Recognition of a Brassica LOB domain protein by an antibody Fv

A single tryptophan, the only one in the sequence, sits on a helix of this LOB domain-containing protein from Brassica. Its broad indole ring marks one end of a mostly helical site, offered here to an antibody Fv. All structures are models, and every statement about binding is a prediction drawn from them, with nothing measured.

Target sequence: MEALGTDTKHGRCCVCMVKNKICTRKCEFAAYFPNEMQGDYEAGTKLFGTPNIIRMMKLAPHEQKHLLASSILKEGAAWIRGGYGVI

Starting Fv: VH: EVQLVESGGDLVKPGGSLKLSCAASRFDSLILLMSWVRQTPDKRLEWVATIIYGDVMIYYPDSVKGRFTISRDNAKNTLYLQMSSLRSEDTAMYYCARIRRGTMDYWGQGTSVTVSS VL: DVVMTQTPLSLPVSLGDQASISCRSSQSLLTSDGNTYLHWYLQKPGQSPKVLMYKVSNRASGVSDRFSGSGSGTDFTLKISRVEAEDLGVYFCSQFQPRSSTFGAGTKLELK

Structure prediction before any mutation:
């Protein structure tokens, strides 16, 4: 598959990976769900689903988006992988 | 750590309305899932509503659907339950609860609602 | 809706007894992710409920190893190996789904 341009120097963010879409520098999710978080993101999708994650991220004010993304990843990881160490 | 404090419970007449509040302490992570659960006088527990961040996922059982509205104000860390068309069977202690890892892992102390003539 | 049926509804015991509480669901609780979201809560007198066991067999933090949970599908059991005074109260089983959560009617563990 040919490269699609200079905007694809890194792996696709988790959202674009799931949607099988090109991840450009204008991607609204790349800063929050970078490719290296794919394991935690997959766990989060089992709890919320990518459509709901996108909707939560779009509804959140800009200043809350990092905290929200972190919370989604932590909850998914804890839900799917943590049967022990729950608070 | 999370602390949950319910308020707004009262004695109301059938057909009346009441708004409950639940104040939550903040963490370094957002509380994504919260619920209202009520305990009726016979001590049975009944789930009443669940809300996920904002209004993305909101669910009710048929017994309250159309009469109760869950909402939250993330800036105030407060969960609400607007109740209308109240009936005698809505008499209960109302708890708010945080949901983590599929469990209600923190419950408040409850606020009492009595619906009576 | 998933109906949760607990038996017995009242369980009189002497301290030191073994106790066993049954919970049955109207549908299998095994989800497609391989987990079973069946939980146990304990409500001690004058208190709100607190999580005791989660996902069938996992003890919540601070819960004594005298408690154990087992079961699969639709049939689940909570056991207490030696009842102590602090164990008295009402035990609820529960299933969790984001769209619907339901509770058993409760089992009151009380002294004879």
């Amino acid at each position: 598959m040919e490269a699609l341009g200079t905007d694809t120097k890194h792996g696709r963010c988790c959202v674009c990976m799931v949607k099988n879409k090109i991840c450009t520098r204008k991607c609204e999710f790349a800063a929050y769900f970078p490719n290296e978080m794919q394991g935690d993101y997959e766990a989060g999708t089992k709890l919320f689903g990518t459509p709901n994650i996108i909707r939560m991220m779009k509804l959140a004010p800009h200043e809350q988006k990092h905290l929200l993304a972190s919370s989604i990843l932590k909850e998914g990881a804890a839900w799917i992988r943590g049967g022990y160490g729950v608070i | 750590e999370v602390q949950l404090v319910e308020s707004g419970g009262d004695l109301v007449k059938p057909g009346g309305s009441l708004k409950l509040s639940c104040a939550a302490s903040r963490f370094d992570s957002l509380i994504l899932l919260m619920s209202w659960v009520r305990q009726t006088p016979d001590k049975r527990l009944e789930w009443v509503a669940t809300i996920i961040y904002g209004d993305v996922m909101i669910y009710y059982p048929d017994s309250v659907k159309g009469r109760f509205t869950i909402s939250r104000d993330n800036a105030k860390n407060t969960l609400y339950l607007q109740m209308s068309s109240l009936r005698s069977e809505d008499t209960a202690m109302y708890y708010c609860a945080r949901i983590r890892r599929g469990t209600m892992d923190y419950w408040g102390q409850g606020t009492s609602v009595t619906v009576s003539s | 809706d998933v109906v949760m049926t607990q038996t017995p509804l009242s369980l009189p015991v002497s301290l030191g007894d073994q106790a066993s509480i049954s919970c049955r669901s109207s549908q299998s609780l095994l989800t497609s992710d391989g987990n079973t979201y069946l939980h146990w809560y304990l409500q001690k007198p004058g208190q709100s409920p607190k999580v005791l066991m989660y996902k069938v067999s996992n003890r919540a933090s601070g819960v004594s190893d005298r408690f154990s949970g087992s079961g699969s599908g639709t049939d689940f059991t909570l056991k207490i190996s030696r009842v102590e005074a602090e164990d008295l109260g009402v035990y609820f089983c529960s299933q969790f789904q984001p769209r619907s959560s339901t509770f058993g009617a409760g089992t009151k563990l009380e002294l004879k």

Numbering is sequential along each chain. At the outset, the target's Trp79 meets light-chain Tyr37 and Phe96, while the first two heavy-chain loops cover a largely nonpolar patch that includes the target's Phe48, Met56, Leu68 and Ile72. Each step mutates the template, the best design so far, and is judged against it.

The thing to know about the first step, heavy-chain Leu33Pro/Tyr53Glu, is that it is predicted to weaken the interaction greatly. In the template, Leu33 rests on the target's Phe48, and Tyr53 covers its Met56, Ala60 and Leu68 while hydrogen-bonding to Gln64. The variant cannot be placed reliably. Proline may distort the loop, and glutamate brings charge to a greasy surface, but their effects cannot be separated.

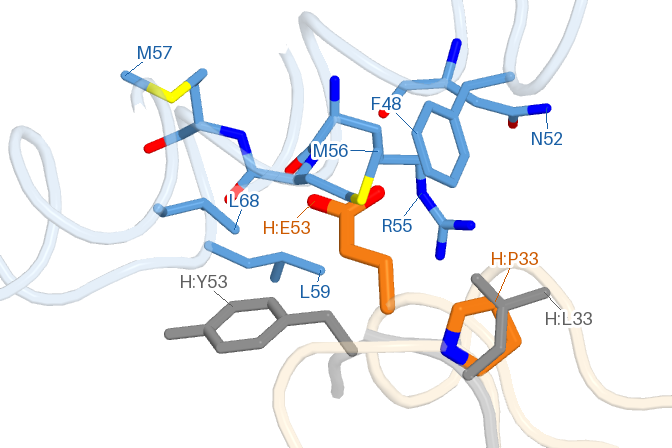
Heavy-chain Leu33Pro/Tyr53Glu laid onto the template's pose near the target's Phe48, Met56 and Leu68, with old side chains gray, new ones orange and target residues blue. In every panel, a dashed line is a polar contact in that particular model; the text counts only contacts that most of the models share.

Consider next heavy-chain Leu32Pro with light-chain Asp33Gly. The pair is predicted to hurt binding. Leu32 lies against the target's Ser71 and Ile72, whereas proline reaches only Ser71. The light-chain position makes only glancing contact either way. Elsewhere, light-chain Tyr37 trades the target's Trp79 for Tyr84, and heavy-chain Tyr53 loses its hydrogen bond.

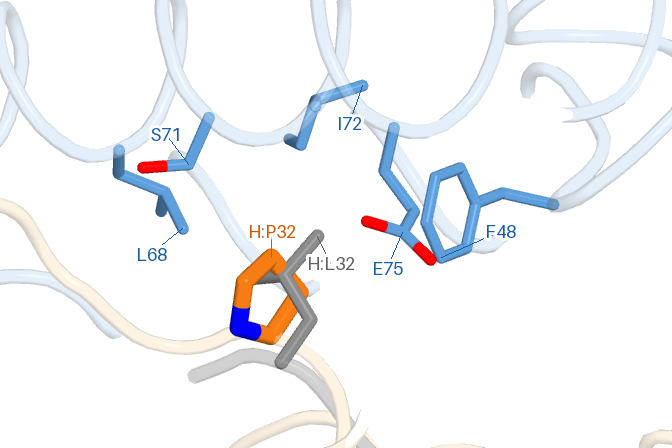
Heavy-chain Leu32Pro beside the target's Phe48, Ser71 and Ile72.

The sequence containing heavy-chain Leu32Pro alone is expected to bind more loosely, and its pose is uncertain. This substitution is therefore costly by itself, plausibly because proline lacks leucine's reach and constrains the backbone of the first loop.

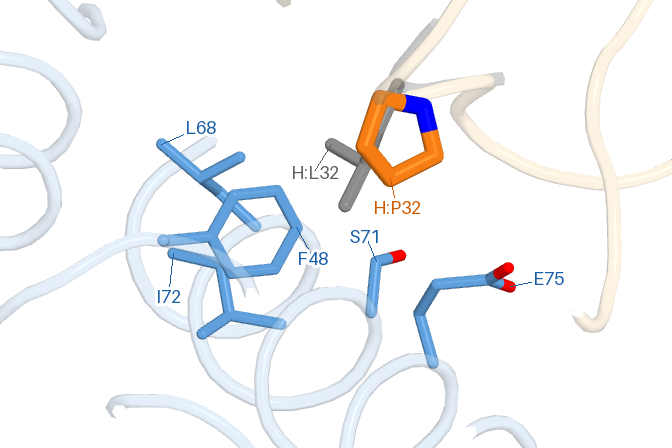
Heavy-chain Leu32Pro with the target's Leu68, Ser71 and Ile72.

As for heavy-chain Leu30Ile/Gly102Pro, the Fv ends up with better predicted binding. Ile30 keeps leucine's contacts with the target's Leu67 and Leu68. In the third loop, Gly102 only grazes the target's Trp79, but proline packs against it, and heavy-chain Leu32 now also reaches the target's Glu75. Proline's ring is a natural partner for an indole and may explain the gain, though neither mutation is tested alone. Both enter the template.

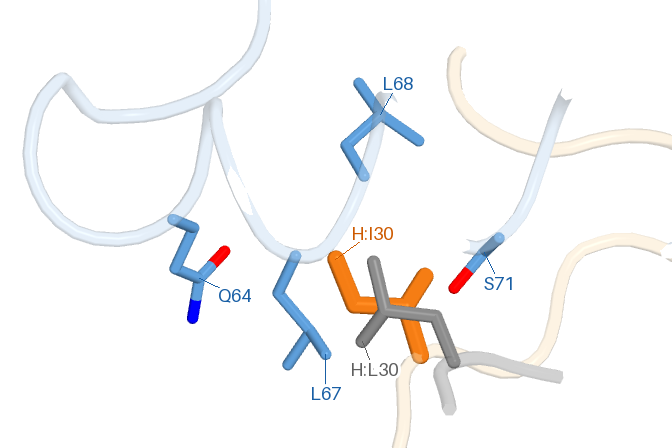
Heavy-chain Leu30Ile beside the target's Gln64, Leu67 and Leu68.

Heavy-chain Leu32Ile with light-chain Asn35Arg weakens the modelled interaction. Leu32 by now touches the target's Phe48, Ser71, Ile72 and Glu75, while isoleucine, branching closer to the backbone, keeps only Phe48 and Ser71. Arg35 retains asparagine's hydrogen bond to the target's Ile80 backbone and adds one to that of Trp79. Heavy-chain Arg100 gains a salt bridge to the target's Glu75, but its neighbor Arg101 lets go of Glu75 and Ala78. The new polar contacts apparently do not repay the losses.

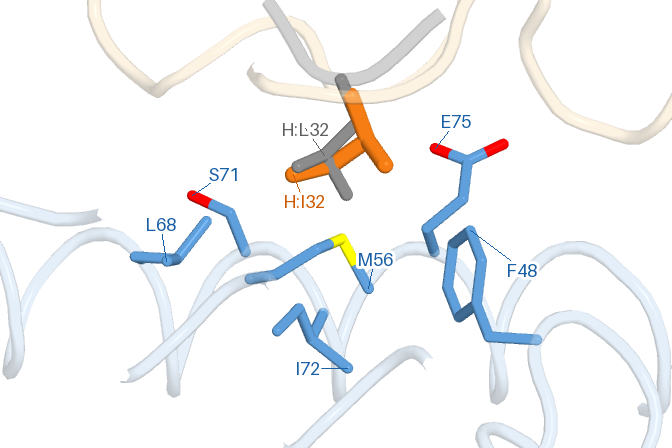
Heavy-chain Leu32Ile among the target's Phe48, Ser71, Ile72 and Glu75.

Now take light-chain Asn35Val/Phe96Leu. It is predicted to help binding, and both mutations are kept. Valine gives up the hydrogen bond to the target's Ile80 backbone and merely brushes Trp79 and Ile80, while Leu96 packs on Trp79 as phenylalanine does. Aliphatic groups may suit this nonpolar corner, but the contacts do not explain the gain.

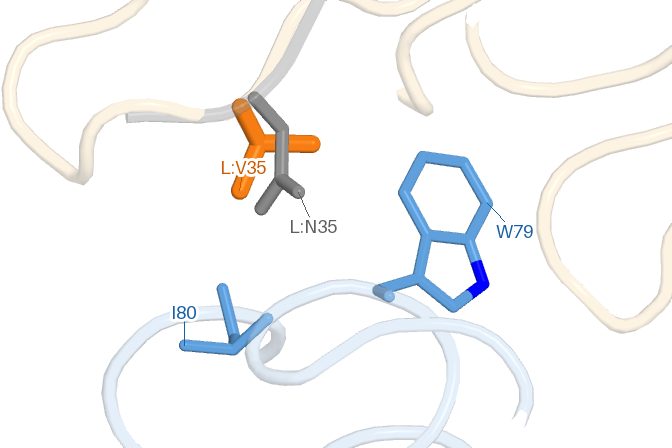
Light-chain Asn35Val near the target's Trp79 and Ile80.

The sequence containing heavy-chain Tyr53Asn/Arg100Lys is expected to bind far more loosely. Tyrosine spans the target's Met56, Ala60 and Leu68, whereas the small, polar asparagine scarcely meets Met56 and Leu68. Position 100 only skims the target's Glu75, as arginine or lysine, so the missing ring is the likelier cause.

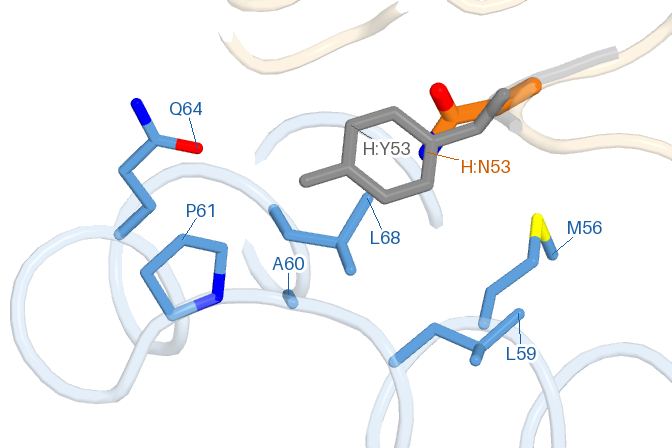
Heavy-chain Tyr53Asn facing the target's Met56, Ala60 and Leu68.

As for light-chain Ala60Phe, predicted binding stays about the same, and the template stands. Neither side chain at this second-loop position makes lasting contact with the target, so the added ring seems to have nothing to cover.

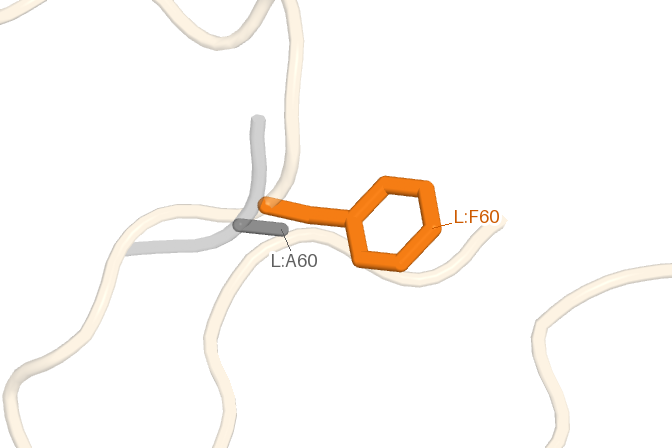
Light-chain Ala60Phe, with no target residue close enough to be drawn.

The thing to know about heavy-chain Leu33Ile with light-chain Gln97Thr is that it strengthens the computed interaction. Ile33 meets the target's Phe48 and Glu75, just as leucine does, and Thr97, like glutamine, is at the margin of the target's Trp79. Both new residues branch at the beta carbon and might steady their loops, but the contacts offer no explanation. Both are carried forward.

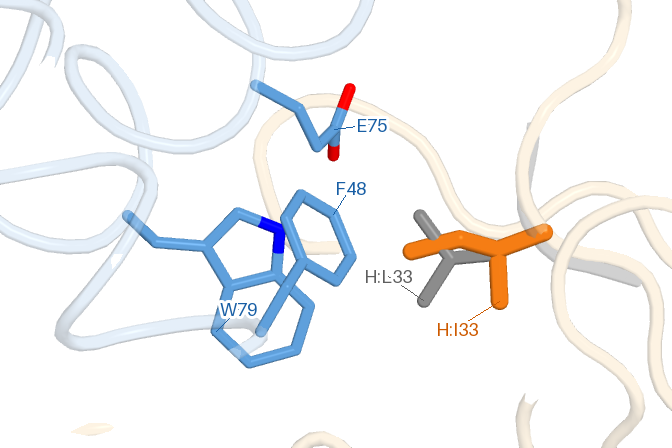
Heavy-chain Leu33Ile with the target's Phe48, Glu75 and Trp79.

Consider heavy-chain Asp28Ser/Gly54Lys. It makes little difference to predicted binding and is not kept. Position 28 has no stable contact either way. Where glycine has no partner, Lys54 packs on the target's Leu59 and hydrogen-bonds to its backbone, but heavy-chain Ile33 slips off the target's Phe48, which may offset the gain.

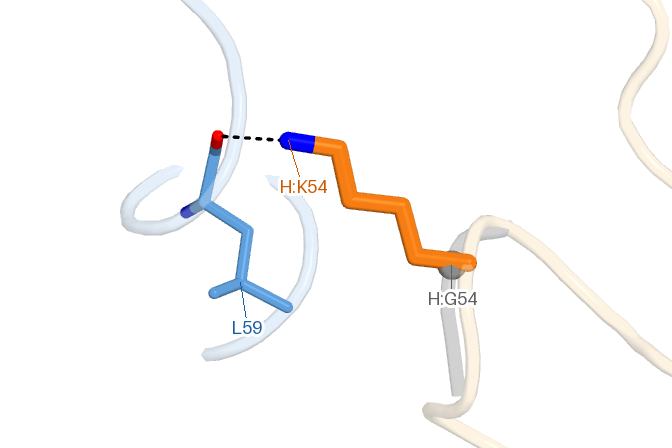
Heavy-chain Gly54Lys beside the target's Leu59.

The sequence containing heavy-chain Gly54Lys and light-chain Ala60Phe is expected to bind about as tightly as the template, which is retained. Lys54 again finds the target's Leu59 backbone, Phe60 stays out of contact, and heavy-chain Asp55 forms a salt bridge with the target's Arg55. Such polar links at the rim may do little more than replace bonds to water.

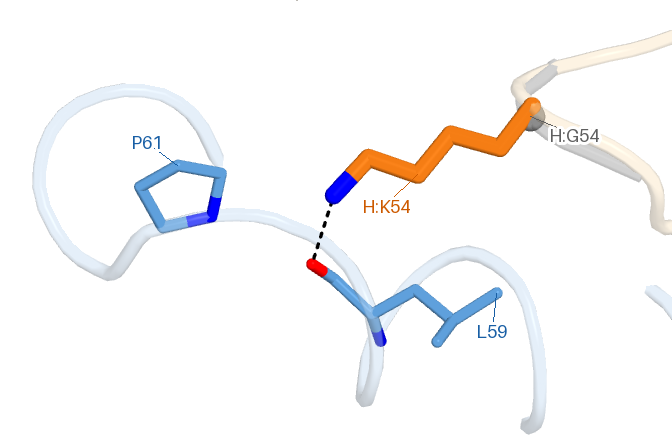
Heavy-chain Gly54Lys near the target's Leu59 and Pro61.

As for heavy-chain Ile52Val, the Fv ends up with better predicted binding, and valine joins the template. Shorter by one carbon, it still packs on the target's Phe48, while heavy-chain Met57 leaves the target's Asn52. The gain belongs to this mutation alone. No new contact accounts for it, though a smaller group may let the second loop settle more comfortably.

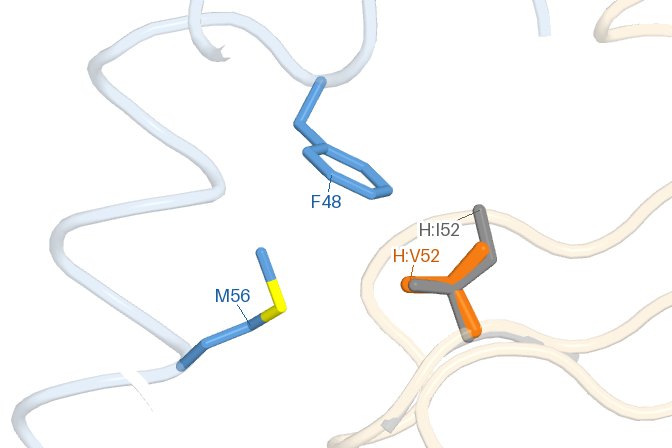
Heavy-chain Ile52Val beside the target's Phe48 and Met56.

Heavy-chain Thr50Ile/Ile99Tyr greatly weakens the modelled interaction. Position 50 makes no stable contact before or after. Ile99 packs on the target's Trp79, but tyrosine only grazes Glu75, and the pose shifts. Heavy-chain Pro102 also loses Trp79, and Arg101 leaves the target's Lys74. The larger residues may crowd the space around the indole.

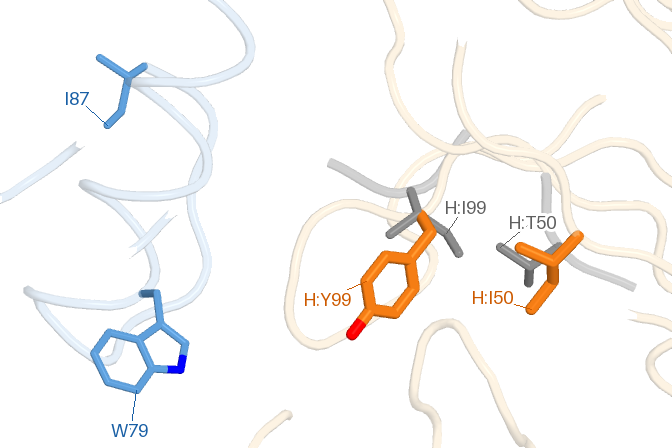
Heavy-chain Thr50Ile/Ile99Tyr with the target's Trp79 and Ile87.

Now take heavy-chain Ile30Tyr/Pro102Tyr. It is predicted to hurt binding. Tyr30 keeps isoleucine's packing on the target's Gln64, Leu67 and Leu68, and adds hydrogen bonds to Gln64 and, through its backbone, Ser71. Tyr102 touches the target's Ala78 as well as Trp79, while heavy-chain Arg101 stops packing on the target's Lys74. These richer contacts do not explain the decline, which may reflect strain or the loss of proline's rigidity.

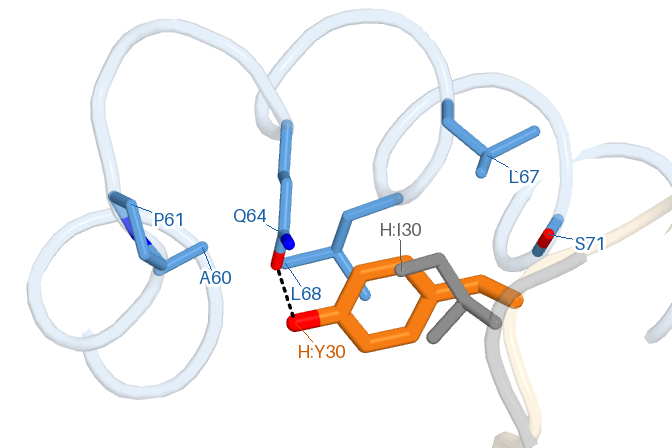
Heavy-chain Ile30Tyr along the target's Gln64, Leu67, Leu68 and Ser71.

The sequence containing heavy-chain Tyr53Ser is expected to bind more loosely. Serine keeps the target's Met56 but cannot reach Ala60 or Leu68. Neighboring contacts form, including the salt bridge from heavy-chain Asp55 to the target's Arg55, without making up the difference. This lone mutation supports the inference that the ring's broad coverage matters.

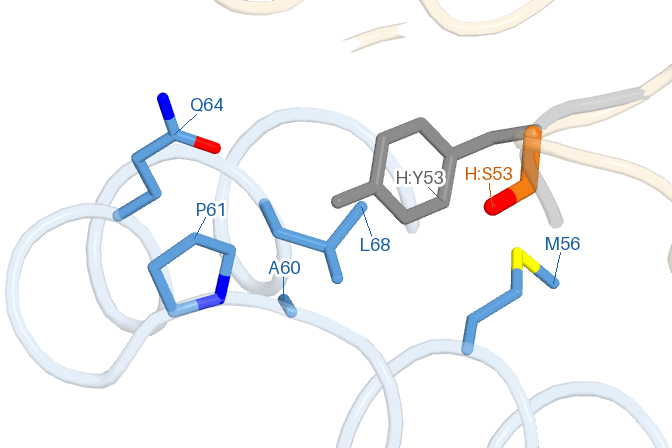
Heavy-chain Tyr53Ser facing the target's Met56, Ala60 and Leu68.

As for heavy-chain Leu32Val with light-chain Asp33Tyr, predicted binding ends up worse. Valine holds none of leucine's contacts with the target's Phe48, Ser71, Ile72 and Glu75, and the pose shifts, with heavy-chain Ile31 moving onto part of that surface. Tyr33 packs on the target's Lys46 and Ile80 but forfeits aspartate's salt bridge to Lys46. Either loss could contribute.

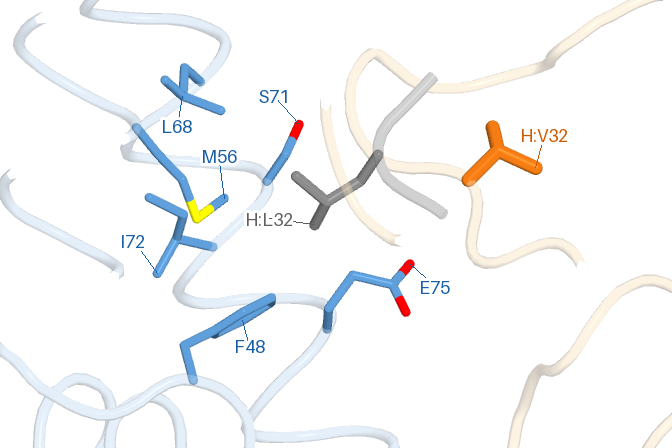
Heavy-chain Leu32Val with the target's Phe48, Ser71, Ile72 and Glu75.

The best design is thus the template formed at the Ile52Val step, carrying heavy-chain Leu30Ile/Leu33Ile/Ile52Val/Gly102Pro and light-chain Asn35Val/Phe96Leu/Gln97Thr. Its interface is modelled with confidence, and it is predicted to bind far better than the starting Fv.

Final Fv: VH: EVQLVESGGDLVKPGGSLKLSCAASRFDSIILIMSWVRQTPDKRLEWVATIVYGDVMIYYPDSVKGRFTISRDNAKNTLYLQMSSLRSEDTAMYYCARIRRPTMDYWGQGTSVTVSS VL: DVVMTQTPLSLPVSLGDQASISCRSSQSLLTSDGVTYLHWYLQKPGQSPKVLMYKVSNRASGVSDRFSGSGSGTDFTLKISRVEAEDLGVYFCSQLTPRSSTFGAGTKLELK

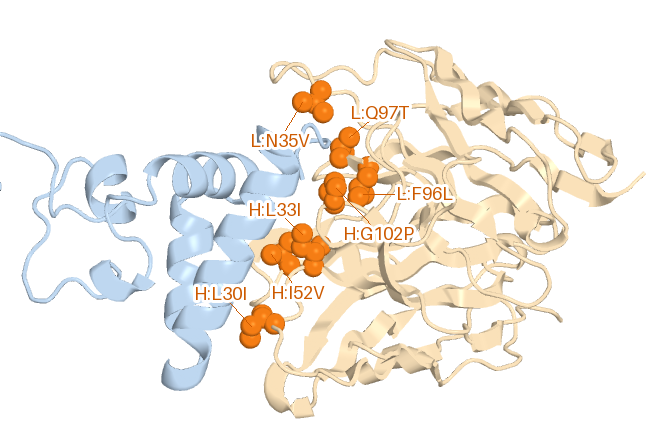
The whole final complex, with the target pale blue, the Fv pale orange and side chains that differ from the start as orange spheres.

The predictions favor close nonpolar packing on two parts of this target. Around its Trp79, they favor compact aliphatic groups: heavy-chain Ile99 and Pro102 and light-chain Leu96. On its helical patch, they favor leucine's reach at heavy-chain 32, the tyrosine ring at heavy-chain 53, and branched hydrophobic residues at heavy-chain 30, facing the target's Leu67 and Leu68, and at 33 and 52, facing its Phe48. Light-chain Asp33 supplies a complementary charge for the target's Lys46.

They disfavor proline at heavy-chain 32 and a small polar residue at 53, each tested alone. Less certainly, because the mutations come in pairs, they disfavor beta-branching at heavy-chain 32, proline at 33, charge at 53 and tyrosine at 30, 99 or 102. Extra hydrogen bonds and salt bridges at the rim bring no evident predicted benefit, so the side chains to favor are those that fit the nonpolar surface without displacing their neighbors.